Client: The target is a RiboL-PSP-HEPN domain-containing protein from Bacteroidota: MVYTEDNELFQTFKYEKDGTTYLLPEPDPIVIYFDTARNNYRQIKDLREEIFKTLKMFDQNLGATMGNFYWYFSIVSSYTIFLFLSIEAFINKSIPKDYEYRRPVQDKKIEVYNKFQVQRNIDFIEKLKVILPEITGKNFVAEHTHKFEQIKKLKLFRDEVVHTKSFEGDNVPNFYENLYVMSLDFEFEKTLLYVRDFINYYQPNLIEECQCGRD

The starting minibinder is: SERYERFRASLDSPAKRAYLEEDYREMLAFSEGIARLLAAYLPDPDEADEFQENFVDAMEHAFLSFAAVILG

Modelled complex:
Amino acid sequence: MVYTEDNELFQTFKYEKDGTTYLLPEPDPIVIYFDTARNNYRQIKDLREEIFKTLKMFDQNLGATMGNFYWYFSIVSSYTIFLFLSIEAFINKSIPKDYEYRRPVQDKKIEVYNKFQVQRNIDFIEKLKVILPEITGKNFVAEHTHKFEQIKKLKLFRDEVVHTKSFEGDNVPNFYENLYVMSLDFEFEKTLLYVRDFINYYQPNLIEECQCGRD
Amino acid sequence: SERYERFRASLDSPAKRAYLEEDYREMLAFSEGIARLLAAYLPDPDEADEFQENFVDAMEHAFLSFAAVILG
């Protein structure tokens, strides 16, 4: 624990290298994950243009054509994983240690979930629609429905990136083509800004706004 | 993979096959490295393993699709 110039106390951890002990501030995973996705977004537009440029060059080197696609799909996968992680980290931080989620079910029964069980067993959409409003008294989903719809599209895309092989056993041919189309058509800027808006709705100024002034 | 070997065997030129194999090895090394890096951030170990397989498979599929257009 150290004091800042503003007399605020923050948590630190020790890092030892070459016989020297450093005190480092604990990182905020919400901000780190979001900023990683934001950095990935900044490259996506140019990489997409390079893919289409190389596809038009009919007789070109295979390695040069594929290099741009490998980078693009890698950056898109990174963006998707980290942006969704920022939301999950925020939800998990928002749940108090002693929280109990009381969920009515069929036959007049009530299921009770502690924080750990909420994190593991309650689906993402229910956390956004029910649990965050219950904890905070504020309801992003109700007030910003179109932004919530875009966050749902992020969840679907994240599932495609992580779980694509799980569909091979079904009668769904061409699941790689679906993944590639989603990676080319996904609304990266809008989704990034709407996730920022979601986080900042519940915790004002947690994510710094883009200096470019977009949405 | 069987898809790679079938496609490689379908090429009628040693130069095309040599060209394909060099790019294929580079694709695999890159894809496996990226998959390992990103999987470290997936807290569910089953999802991390699944992602690594799927990412490399997706890259191989894309590689063969592009190779078929360019070399076929």

Where do they meet?

Consultant: The binder's second and third helices cover a largely hydrophobic target surface, running from L62 past F73 and I81 to V162, Y176 and Y180. All structures and binding effects here are computed predictions, not laboratory measurements. Each candidate changes binder residues and is compared with the reference, the best design so far.

Client: Binder M27 rests on target Y70, and binder F55 on F73 and S74. Is binding weaker or stronger with M27→Y and F55→Q?

Consultant: Much weaker, as predicted. No reliable complex emerges. Polar glutamine may suit F73 poorly, or tyrosine may be too bulky at 27.

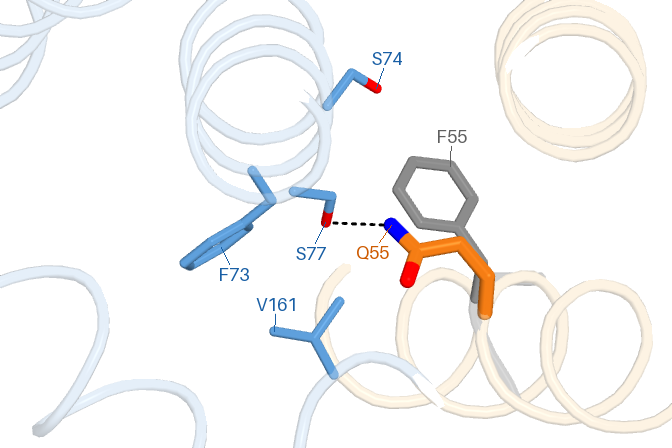
F55→Q near target F73, S74, S77 and V161, with the old side chain gray, the new one orange and target residues blue. These views use one predicted model apiece and draw its polar contacts as dashes; only those that persist from model to model count as bonds in the text.

Client: Next come F51→R and A62→M. Binder F51 touches target I81, V161 and V162, while A62 meets F69 and Y180. I claim this binds better. Agree?

Consultant: Disagree; it is predicted to bind far worse, with no dependable placement. Arginine would put charge among hydrophobic side chains, and methionine may overfill alanine's space.

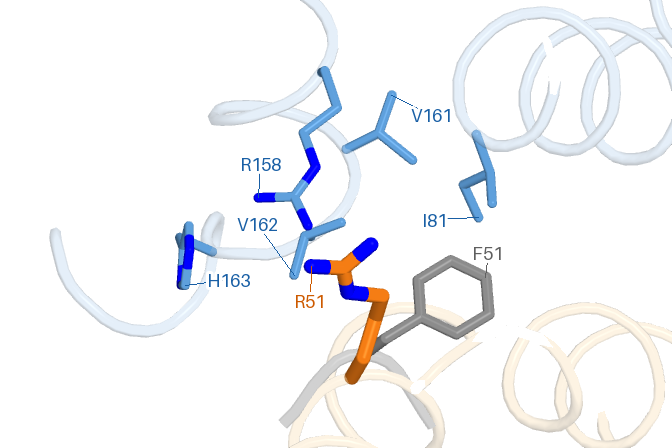
F51→R, laid onto the earlier pose, near target I81, V161 and V162.

Client: What is your verdict on L20→V, D23→E and Y41→A? Binder L20 and D23 graze target L62, and Y41 lies against Y33 and F82.

Consultant: Favourable; predicted binding goes up, and this becomes the reference. E23 now packs against L62, V20 still only brushes it, and A41 keeps F82 alone. Glutamate's extra reach may help, as may less bulk at 41, but their shares are unknown.

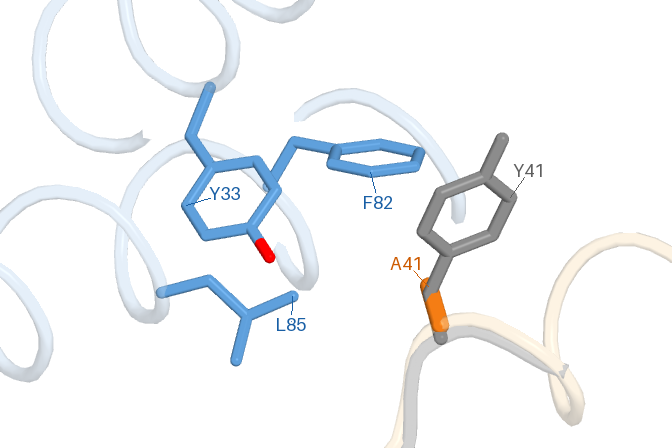
Y41→A near target Y33, F82 and L85.

Client: Binder Y19 touches target L62 and hydrogen-bonds to the backbone there, and the loop residue L42 touches I81. Weaker or stronger with Y19→E and L42→F?

Consultant: Stronger in the model, so both carry forward. E19 hardly reaches L62, but F42 spans I81 and V162, and binder N54 gains hydrogen bonds to the backbone of target E160 and V161. The larger ring plausibly seats this end more snugly.

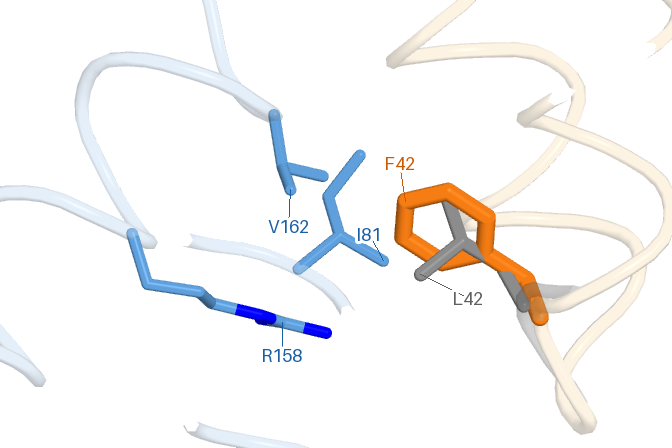
L42→F near target I81, R158 and V162.

Client: Take F51→L, N54→K and L71→E. Binder F51 sits on target I81, V161 and V162, N54 makes those backbone bonds plus one to Y176, and L71 touches L62. My claim is that binding improves.

Consultant: I disagree; it is predicted to be far worse, and no convincing pose appears. Leucine covers less than phenylalanine, lysine cannot mimic asparagine's amide, and glutamate brings charge to a hydrophobic contact. Any could be responsible.

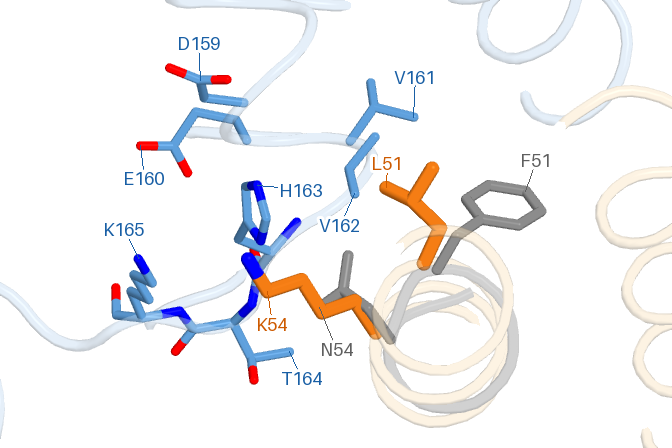
N54→K and F51→L, laid onto the earlier pose, near target E160, V161, V162 and H163.

Client: How do you judge N54→E, A58→I and H61→Y? Besides N54's hydrogen bonds, binder A58 touches target F73 and Y176, and H61 touches N174 and Y176.

Consultant: Unfavourable; predicted binding falls sharply. I58 adds L179 and Y61 trades N174 for Y180, but E54 retains only a contact with H163. I suspect the lost hydrogen bonds, since a charged glutamate cannot donate to backbone carbonyls.

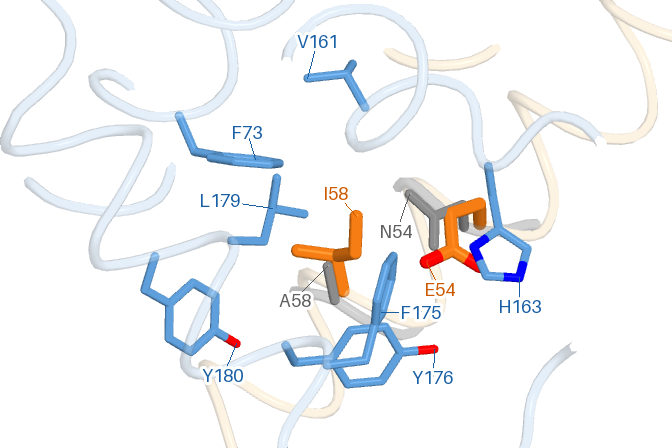
N54→E and A58→I near target F73, H163, Y176 and L179.

Client: Binder E23 lies on target L62 and G63, and F55 on F73, S74 and S77. Do E23→Q and F55→Y weaken or strengthen binding?

Consultant: They are predicted to weaken it. Q23 keeps its partners, whereas Y55 loses both serines. The added hydroxyl may not fit so close to the target helix.

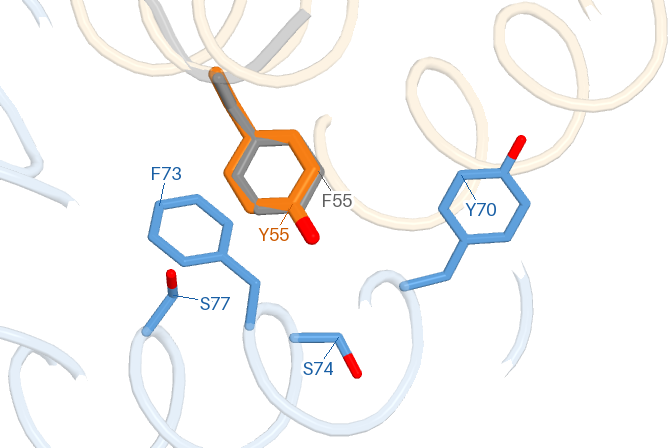
F55→Y near target F73, S74 and S77.

Client: Binder M27 touches target Y70, and D57 hydrogen-bonds to Y176. Suppose I claim M27→Y with D57→Y beats the reference.

Consultant: Disagree; modelled binding is far worse. Y27 adds target M66, and Y57 adds F167 while losing the hydrogen bond. Extra contact need not mean better fit. Both candidates with Y27 fare badly, which casts suspicion on it without isolating it.

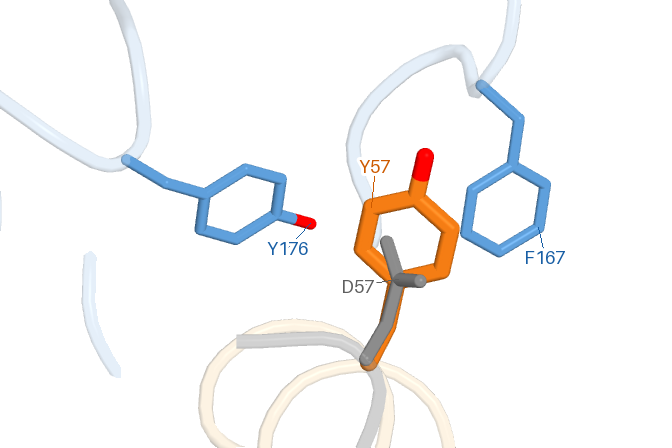
D57→Y near target F167 and Y176.

Client: Your verdict on E23→S and A58→V? Binder E23 covers target L62 and G63, and A58 meets F73 and Y176.

Consultant: Neutral; predicted binding is about level, and the reference stays. S23 keeps only L62, V58 adds L179, and binder H61 gains a hydrogen bond to target Y180 as D57 loses its bond to Y176. Gains and losses may cancel, and that D57 bond seems dispensable here.

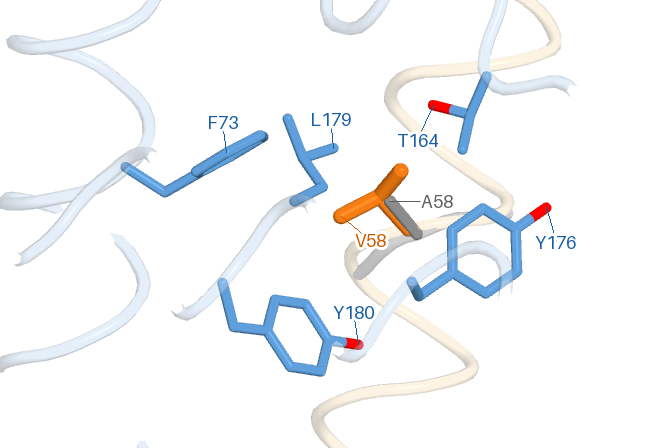
A58→V near target F73, Y176, L179 and Y180.

Client: Binder E19 skims target L62, F42 bridges I81 and V162, and I70 touches Q60, L62 and T65. Weaker or stronger with E19→L, F42→V and I70→M?

Consultant: Weaker, by prediction. L19 has no steady partner and M70 adds N61. V42 loses V162, and binder N54 loses its bonds to the E160 and V161 backbone. That reverses the gains seen with F42, suggesting its ring helps position N54.

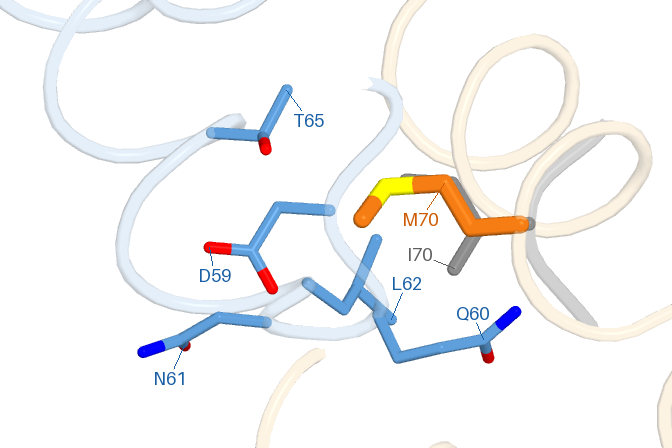
I70→M near target Q60, N61, L62 and T65.

Client: Consider E23→S, at target L62 and G63, with N54→H, at the hydrogen bonds to E160, V161 and Y176. A better binder, I claim. Agree?

Consultant: No; the prediction is far worse. S23 again keeps L62. H54 still touches target V161 through T164 and Y176, but hydrogen-bonds only to E160. Since S23 appears in a neutral candidate, histidine is the likelier cause, probably because its ring cannot reproduce the amide's geometry.

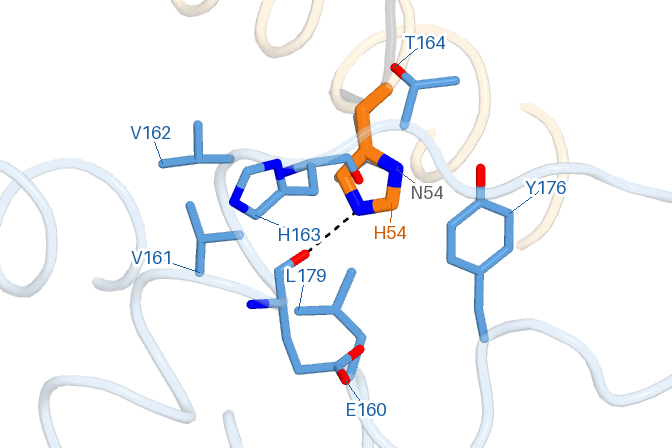
N54→H near target E160, V161, T164 and Y176.

Client: What about F51→L, D57→E and A62→V? Binder F51 contacts target I81, V161 and V162, D57 bonds to Y176, and A62 nestles against F69 and Y180.

Consultant: Strongly unfavourable for predicted binding, with no trustworthy pose. Leucine may underfill its site and branched valine may crowd the aromatics, though glutamate's longer reach could also matter.

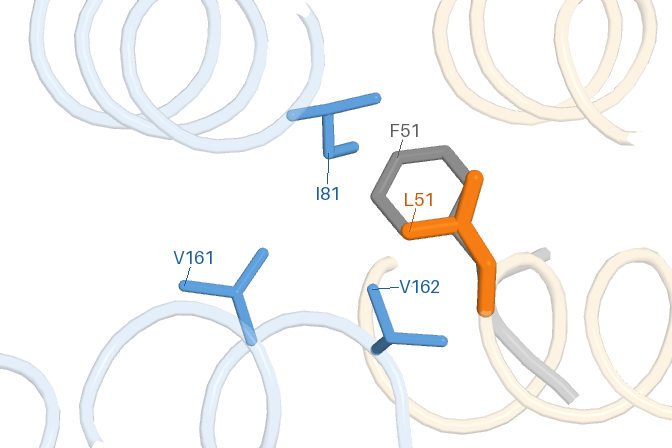
F51→L near target I81, V161 and V162.

Client: Binder I34 only grazes target S74, and A39 has no lasting target contact. Weaker or stronger with I34→T and A39→G?

Consultant: Stronger in the prediction, making this the reference. T34 still grazes S74 and G39 has no steady partner, so the contacts do not explain the gain.

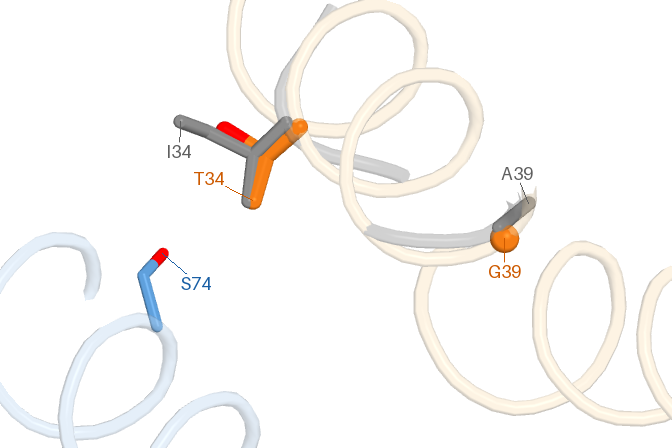
I34→T and A39→G, shown with target S74.

Client: Binder F63 touches target L62 and M66; F66 touches L55, T65, M66 and F69; and I70 touches Q60, L62 and T65. I claim F63→Y, F66→K and I70→T improve binding.

Consultant: Disagree; predicted binding is far worse, and the binder finds no clear position. Each change adds polarity to a hydrophobic patch. Burying lysine looks costliest, but that is an inference.

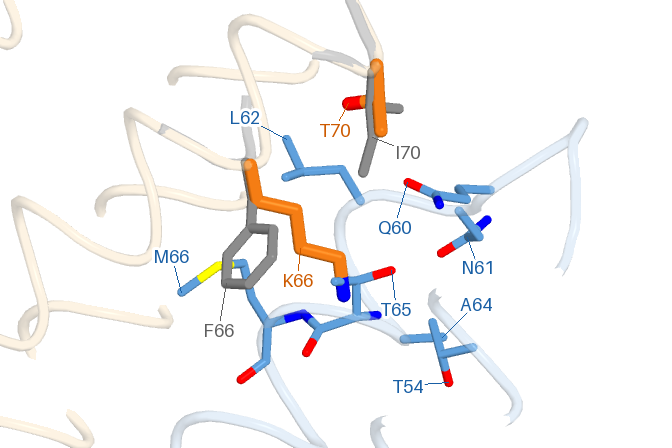
F66→K and I70→T, laid onto the earlier pose, near target L62, T65 and M66.

Client: Binder L38 rests on target S78 and I81, and A58 on F73 and Y176. What verdict for L38→A with A58→V?

Consultant: Unfavourable; computed binding drops steeply. A38 loses steady contact, while V58 adds L179 and Y180. Valine appears tolerated in the neutral candidate, so the gap left by leucine is the likelier problem.

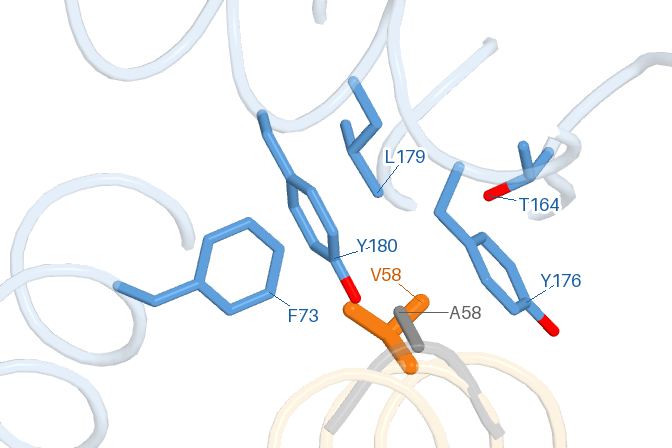
A58→V near target F73, Y176, L179 and Y180.

Client: Which design is best overall?

Consultant: The one carrying Y19→E, L20→V, D23→E, I34→T, A39→G, Y41→A and L42→F. It is predicted to bind far better than the start, with a confidently modelled interface: SERYERFRASLDSPAKRAEVEEEYREMLAFSEGTARLLGAAFPDPDEADEFQENFVDAMEHAFLSFAAVILG

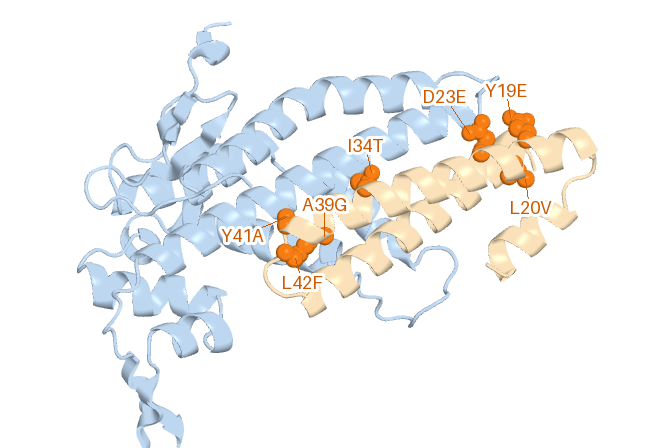
The final complex, with the target pale blue, the binder pale orange and side chains that differ from the start as orange spheres.

Client: So what does this target want from a binder?

Consultant: The predictions favor hydrophobic cover with a precise polar anchor. Binder L38, F42 and F51 gather around target I81, with both rings reaching V162. Binder F55 lies on target F73, and F63, F66 and I70 cover the patch around target L62 and M66. The anchor is binder N54, whose compact amide suits the backbone at target E160 and V161; every candidate replacing it fares far worse.

They also favor small residues against the target's aromatics: alanine at binder 62, and alanine or possibly valine at 58. The gains come with changes around this core. The models argue against charge or added polarity in the hydrophobic patches, shrinking binder 38, 42 or 51, and tyrosine at 27 or 55. Because changes come in groups, each preference remains an inference.